# Mutating a nanobody against a DUF2789 protein

The target is a DUF2789 domain-containing protein from Pseudomonadota: MEPVDHDMCELFAQLGLPSEPDAVRDFIRRHRPLASGVQLHEASLWTPAQAALLRDALQQDSDWAGVVDRLNAALHP

The starting nanobody, numbered sequentially along its chain: QVQLQESGGGLVQPGGSLRLSCTASESISILIRIGWYRQISGKERELVARIRIRKDSTDYSDSVKGRFTITRDNTKNTVYLQMNSLKRGDTAVYYCNALDSSGNRIYYIWGQGTQVTVSS

Every structure and every effect on binding here is a computational prediction, not a measurement.

## R33K and R52N

The nanobody's Arg33, in CDR1, forms salt bridges with the target's Asp61 and Asp69, while Arg52, in CDR2, rests against Asp61. With R33K and R52N, the predicted interface is far worse than the starting one, and no reliable pose emerges. Losing two arginines beside these acidic residues probably weakens the electrostatic anchoring.

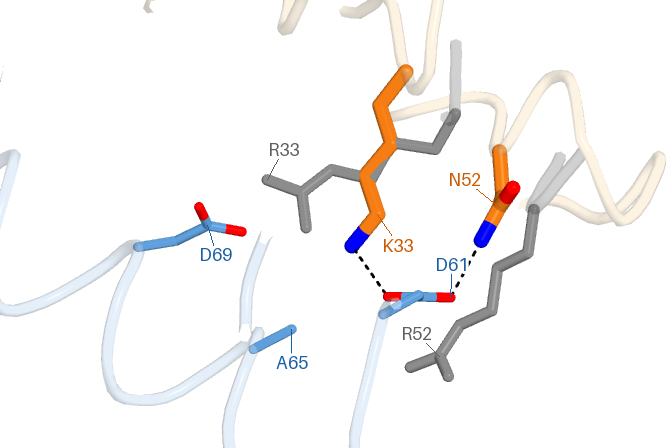
R33K and R52N near Asp61, Ala65 and Asp69, with old side chains in gray, new ones in orange and target residues in blue. The close-ups each come from a single predicted structure, whose polar contacts are dashed; the description keeps to bonds found in a majority of the models.

## G103N and Y107F

Both mutations fall in CDR3, where Gly103 has no steady contact and Tyr107 lies against the target's Gln39. The prediction is enhanced binding, making this variant the current lead. Asn103 also stays free of the target and Phe107 keeps the Gln39 contact, so the contacts don't explain the gain.

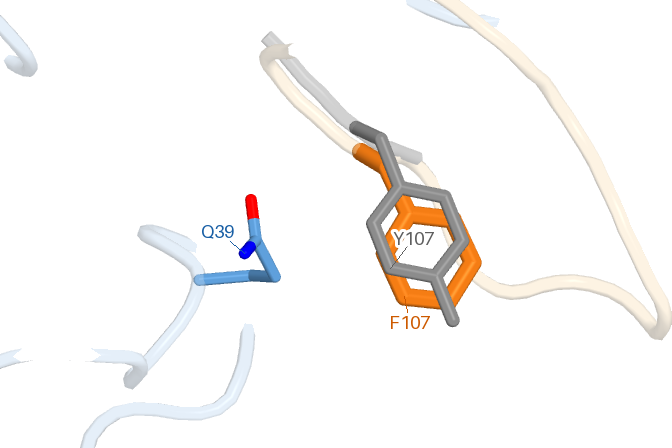
Y107F beside the target's Gln39.

## R105K and I106L

In CDR3, Arg105 pairs with the target's Glu42, and Ile106 nestles against its His41, Arg55, Leu58 and Gln59. The modelled grip is much looser than the current lead's. Leu106 touches the same four residues, but Lys105 loses the salt bridge and only grazes Arg55. Lysine may lack the reach for Glu42, though the leucine could share the blame.

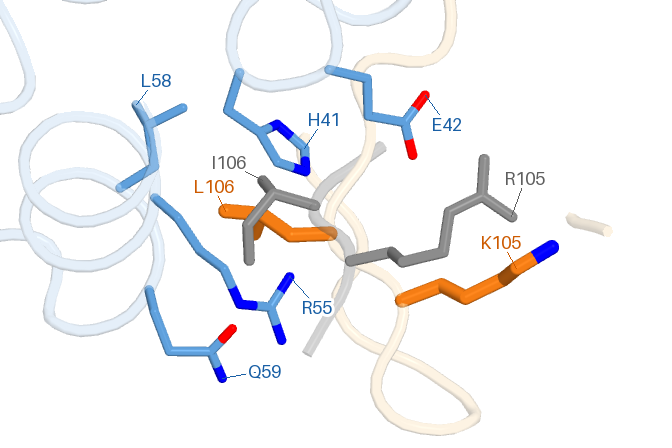
I106L and R105K with the target's His41, Glu42, Arg55, Leu58 and Gln59.

## N104R and R105N

Asn104 brushes the target's His41, Arg55 and Gln59, next to the bridge from Arg105 to Glu42. Swapping the two nanobody residues is predicted to hurt badly. Asn105 makes no salt bridge, and Arg104 just skims the target's Arg55, a like charge. The positive charge seems useful only where it can meet Glu42.

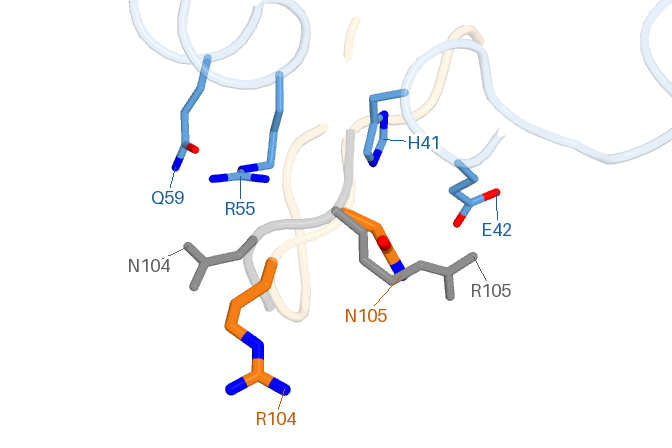
R105N and N104R near the target's His41, Glu42, Arg55 and Gln59.

## R52K, F107Y and Y108L

In the current lead, Arg52 holds the target's Asp61 by a salt bridge and a backbone hydrogen bond, and Phe107 touches Gln39. Tyr108, in CDR3, lies against Leu58, Asp69 and Asn72 and hydrogen-bonds to Asp69. Predicted affinity sinks far below the current lead's, with no dependable pose. Tyr107 was tolerated in the starting design, so suspicion falls on the other two mutations, which both remove hydrogen-bonding groups.

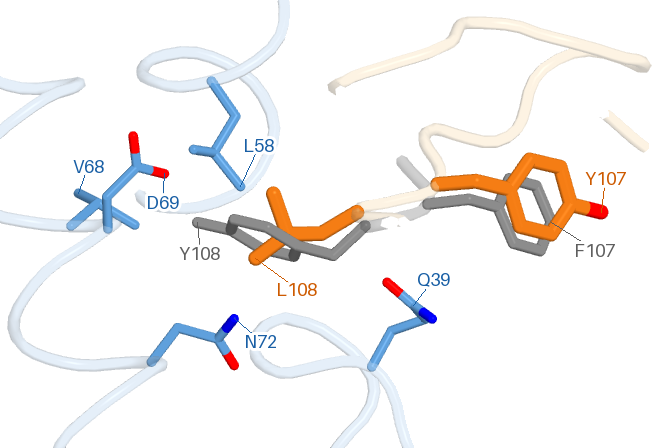
Y108L and F107Y with the target's Gln39, Leu58, Val68, Asp69 and Asn72.

## R33Q and F107L

These mutations replace the arginine bridging the target's Asp61 and Asp69 and the ring resting on its Gln39. The complex is predicted to be far more loosely bound, and its arrangement is uncertain. Neutral glutamine cannot form salt bridges, a likely cause, although the lost ring may matter too.

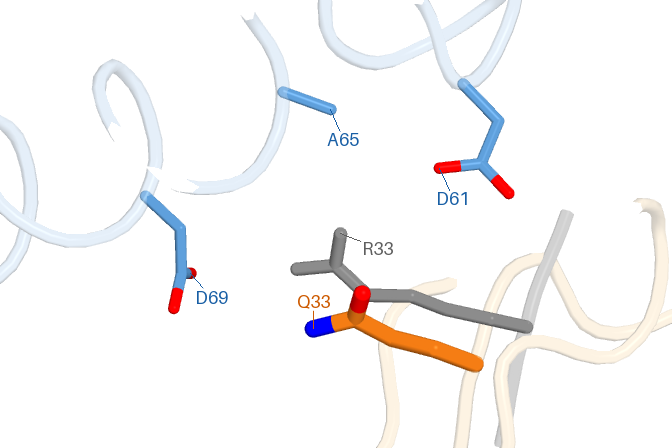
R33Q near the target's Asp61, Ala65 and Asp69.

## I30S and S101D

Ile30, in CDR1, has no lasting contact, while Ser101, in CDR3, hydrogen-bonds to the target's Gln59. The computed interface is likely better, and both mutations join the current lead. Asp101 keeps the hydrogen bond and also presses against Gln59, which gains another bond from the nanobody's Asn104. That fuller polar network may be the reason, though Ser30 could contribute without touching the target.

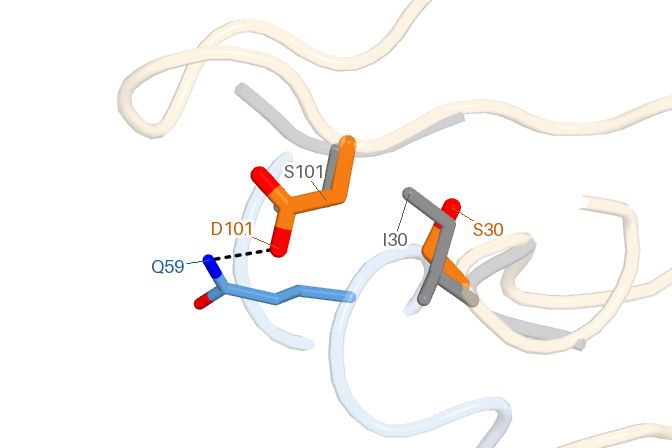
S101D and I30S, with the target's Gln59.

## I32F, D101R and I106L

All three nanobody residues touch the target's Gln59. Ile32, in CDR1, also reaches Asp61, and Ile106 reaches His41, Arg55 and Leu58. The prediction is sharply reduced binding. Phe32 loses Asp61, Arg101 hardly meets Gln59, and Leu106 loses His41 and Arg55. Hydrogen bonds to Gln59 from the nanobody's Arg54 and Asn104 vanish too, suggesting that the whole patch is disturbed.

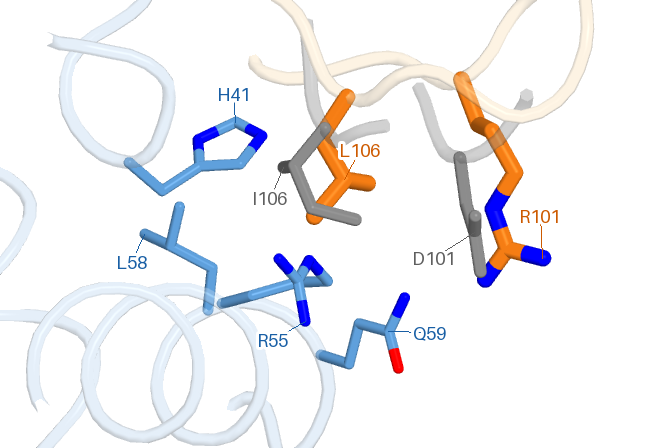
I106L and D101R with the target's His41, Arg55, Leu58 and Gln59.

## R54V and Y108I

Arg54, in CDR2, hydrogen-bonds to the backbone of the target's Gln59, and Tyr108 to its Asp69. This variant's predicted hold is much weaker, and the pose shifts. Val54 makes no steady contact, while Ile108 still lies against Leu58, Asp69 and Asn72 but has no hydroxyl to offer Asp69. Nonpolar packing apparently cannot replace these polar links.

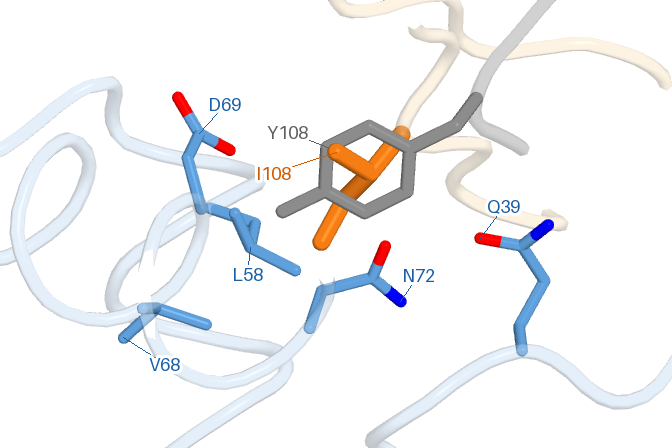
Y108I among the target's Gln39, Leu58, Val68, Asp69 and Asn72.

## R33K and R105T

Arg33 pairs with the target's Asp61 and Asp69, and Arg105 with its Glu42. Changing both seems to do serious harm to predicted binding. Lys33 keeps both salt bridges, but Thr105 falls out of contact, and the nanobody's Asp101 and Asn104 let go of Gln59. This points toward position 105 without clearing the lysine.

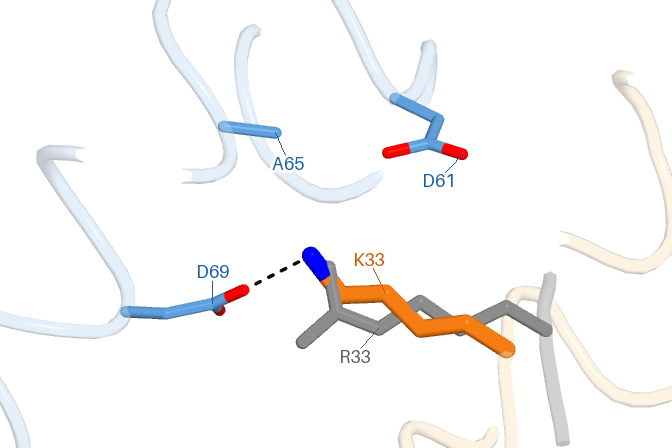
R33K with the target's Asp61, Ala65 and Asp69.

## N103G and I106L

Asn103 has no stable partner, whereas Ile106 sits against the target's His41, Arg55, Leu58 and Gln59, with a backbone hydrogen bond to His41. Expected affinity falls well below the current lead's. Leu106 loses both Leu58 and that bond, and Gly103 touches nothing steadily. Leucine's shape may fit poorly here, or glycine may make the loop too flexible.

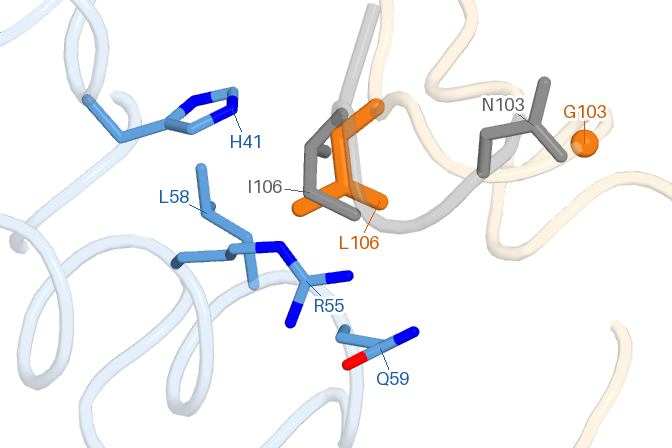
I106L and N103G, with the target's His41, Arg55, Leu58 and Gln59.

## R52K and N104Y

Arg52 forms a salt bridge with the target's Asp61, and Asn104 hydrogen-bonds to its Gln59. The modelled complex seems much more loosely bound. Lys52 touches Asp61 without bridging to it, and Tyr104 merely brushes Arg55. Each mutation gives up a polar link, which plausibly accounts for the drop.

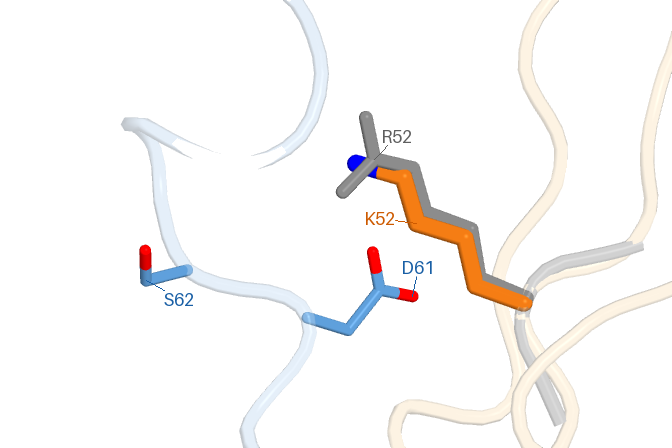
R52K beside the target's Asp61 and Ser62.

## L99V and I106T

Leu99, in CDR3, shares the target's Leu58 with Ile106, which also covers His41, Arg55 and Gln59. The predicted interface is worse than the current lead's, though less severely than in the preceding variant. Val99 scarcely reaches Leu58, and Thr106 keeps the backbone bond to His41 but packs only against Leu58 and Gln59. The smaller side chains probably leave this surface underfilled.

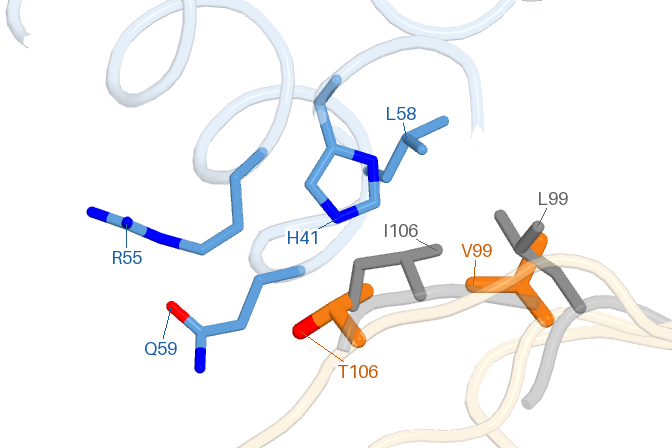
I106T and L99V with the target's His41, Arg55, Leu58 and Gln59.

## R33N and R105F

These two arginines link the nanobody to the target's Asp61, Asp69 and Glu42. The prediction is a steep loss of binding, with no trustworthy pose. Neither asparagine nor phenylalanine carries a charge, so both acidic sites probably lose their anchors.

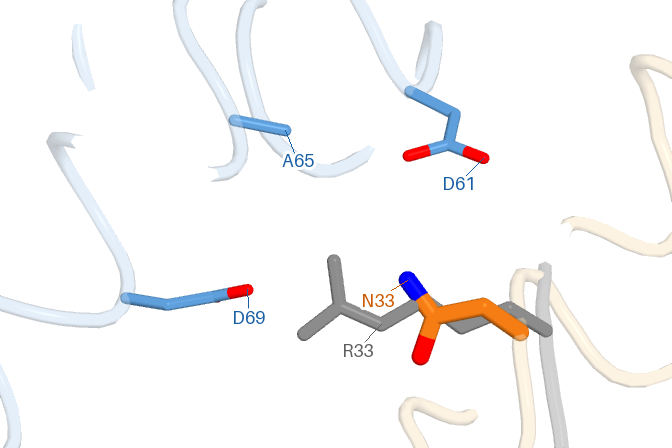
R33N near the target's Asp61, Ala65 and Asp69.

## D101H and Y108W

Asp101 hydrogen-bonds to the target's Gln59, and Tyr108 bonds to Asp69 while lying against Leu58 and Asn72. The computed grip is far looser, and the nanobody finds no convincing position. Tryptophan is aromatic but bulkier and lacks the hydroxyl, and histidine may not suit Gln59. Either could be responsible.

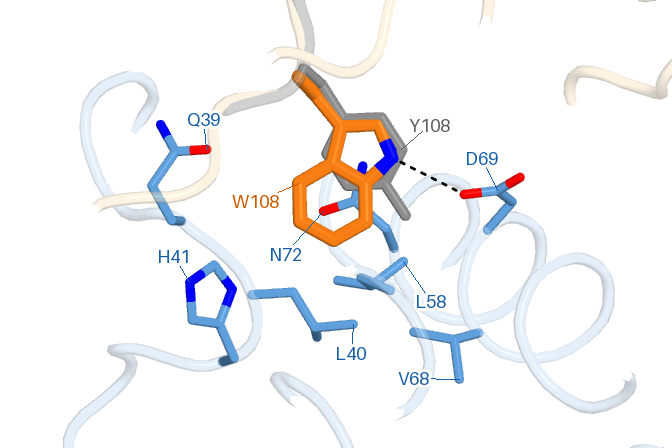
Y108W near the target's Gln39, His41, Leu58, Asp69 and Asn72.

## S102R, I106F and F107Y

In CDR3, Ser102 has no steady contact, Ile106 covers the target's His41, Arg55, Leu58 and Gln59, and Phe107 rests on its Gln39. The combination is predicted to help, and it becomes the current lead.

Phe106 covers the same four residues and makes a backbone hydrogen bond to Gln39. Nearby, the nanobody's Asn104 gains contacts with His41 and Arg55, and Arg105 bonds to the backbone of Gly37, although Asp101 releases Gln59. Arg102 stays free and Tyr107 only grazes Gln39. The larger ring at 106 may seat the loop better, but no variant tests it alone.

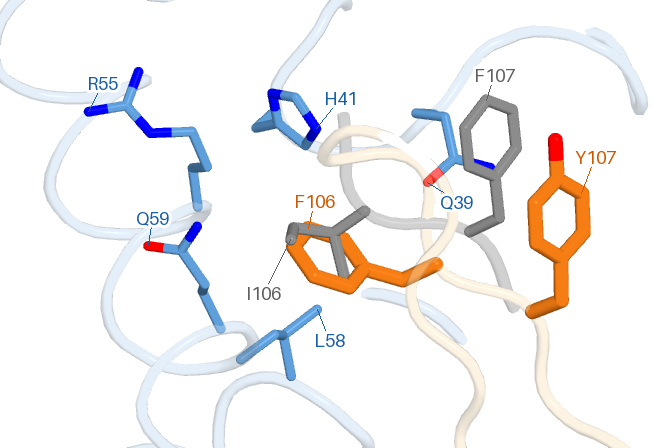
I106F and F107Y with the target's Gln39, His41, Arg55, Leu58 and Gln59.

## R33E and R52H

Both arginines form salt bridges with the target's Asp61, and Arg33 also reaches Asp69. Predicted affinity drops far below the current lead's, without a reliable pose. Glutamate likely repels the two aspartates, and mostly neutral histidine would do little to compensate.

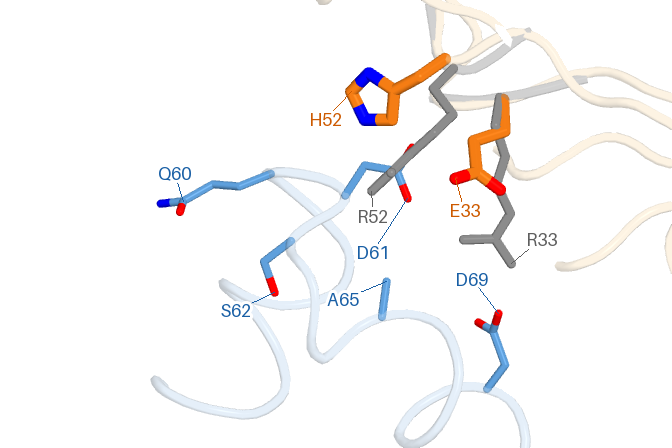
R33E and R52H laid onto the earlier design's pose, near the target's Gln60, Asp61, Ser62, Ala65 and Asp69.

## N104E, R105A and Y108M

Asn104 touches the target's His41, Arg55 and Gln59, Arg105 its Gly37, Gln39 and Glu42, and Tyr108 its Asp69 and Asn72. The complex is expected to be far more loosely bound, and no clear pose forms. Removing a salt bridge and several side-chain hydrogen bonds at once probably leaves CDR3 too little to hold.

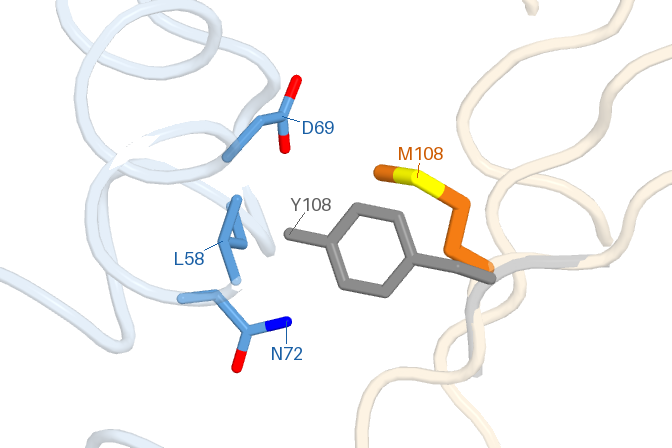
Y108M laid onto the earlier design's pose, near the target's Leu58, Asp69 and Asn72.

## R33I and K55G

Arg33 bridges the target's Asp61 and Asp69, and Lys55, in CDR2, leans on Asp61. The predicted interface is much worse, again with no dependable pose. Taking two positive charges away from this acidic patch is the likely cause.

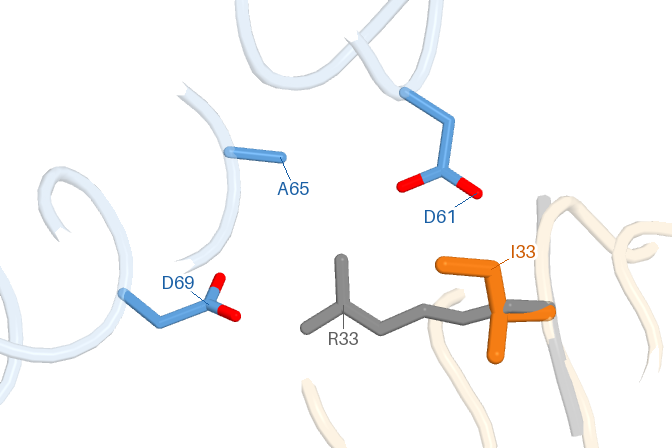
R33I laid onto the earlier design's pose, near the target's Asp61, Ala65 and Asp69.

## What this target wants

The best design is the S102R, I106F and F107Y variant, predicted to bind far better than the start. It carries I30S, S101D, S102R, G103N and I106F, with position 107 back at tyrosine.

Its sequence: QVQLQESGGGLVQPGGSLRLSCTASESISSLIRIGWYRQISGKERELVARIRIRKDSTDYSDSVKGRFTITRDNTKNTVYLQMNSLKRGDTAVYYCNALDDRNNRFYYIWGQGTQVTVSS

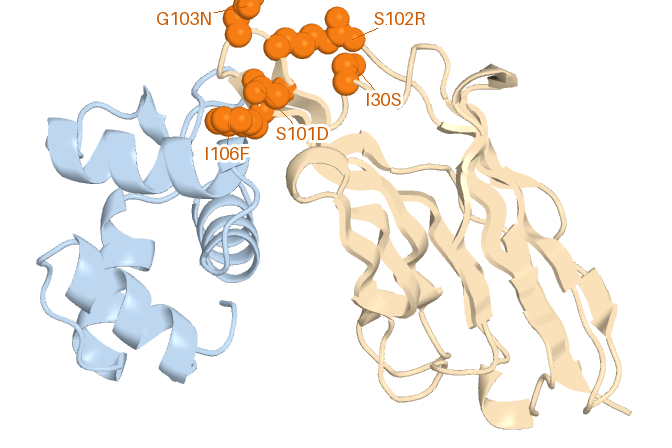
The final complex, with the target in pale blue, the nanobody in pale orange and side chains that differ from the start as orange spheres.

The predictions favor arginines facing the target's acidic residues: the nanobody's Arg33 at Asp61 and Asp69, Arg52 at Asp61, and Arg105 at Glu42. Ile32 and Lys55 add packing around Asp61.

Between the acidic sites, they favor a large hydrophobic side chain at nanobody position 106, phenylalanine in the best design, against the target's His41, Arg55, Leu58 and Gln59. Polar links complete the interface, from Arg54 and Asn104 to the target's Gln59 and from Tyr108 to its Asp69. Position 107 accepts tyrosine or phenylalanine.

The predictions argue against replacing Arg33, Arg52 or Arg105, even with lysine, against leucine or threonine at 106, and against giving up Asn104 or Tyr108. Every variant combines mutations, so these preferences are inferred from recurring patterns rather than isolated effects.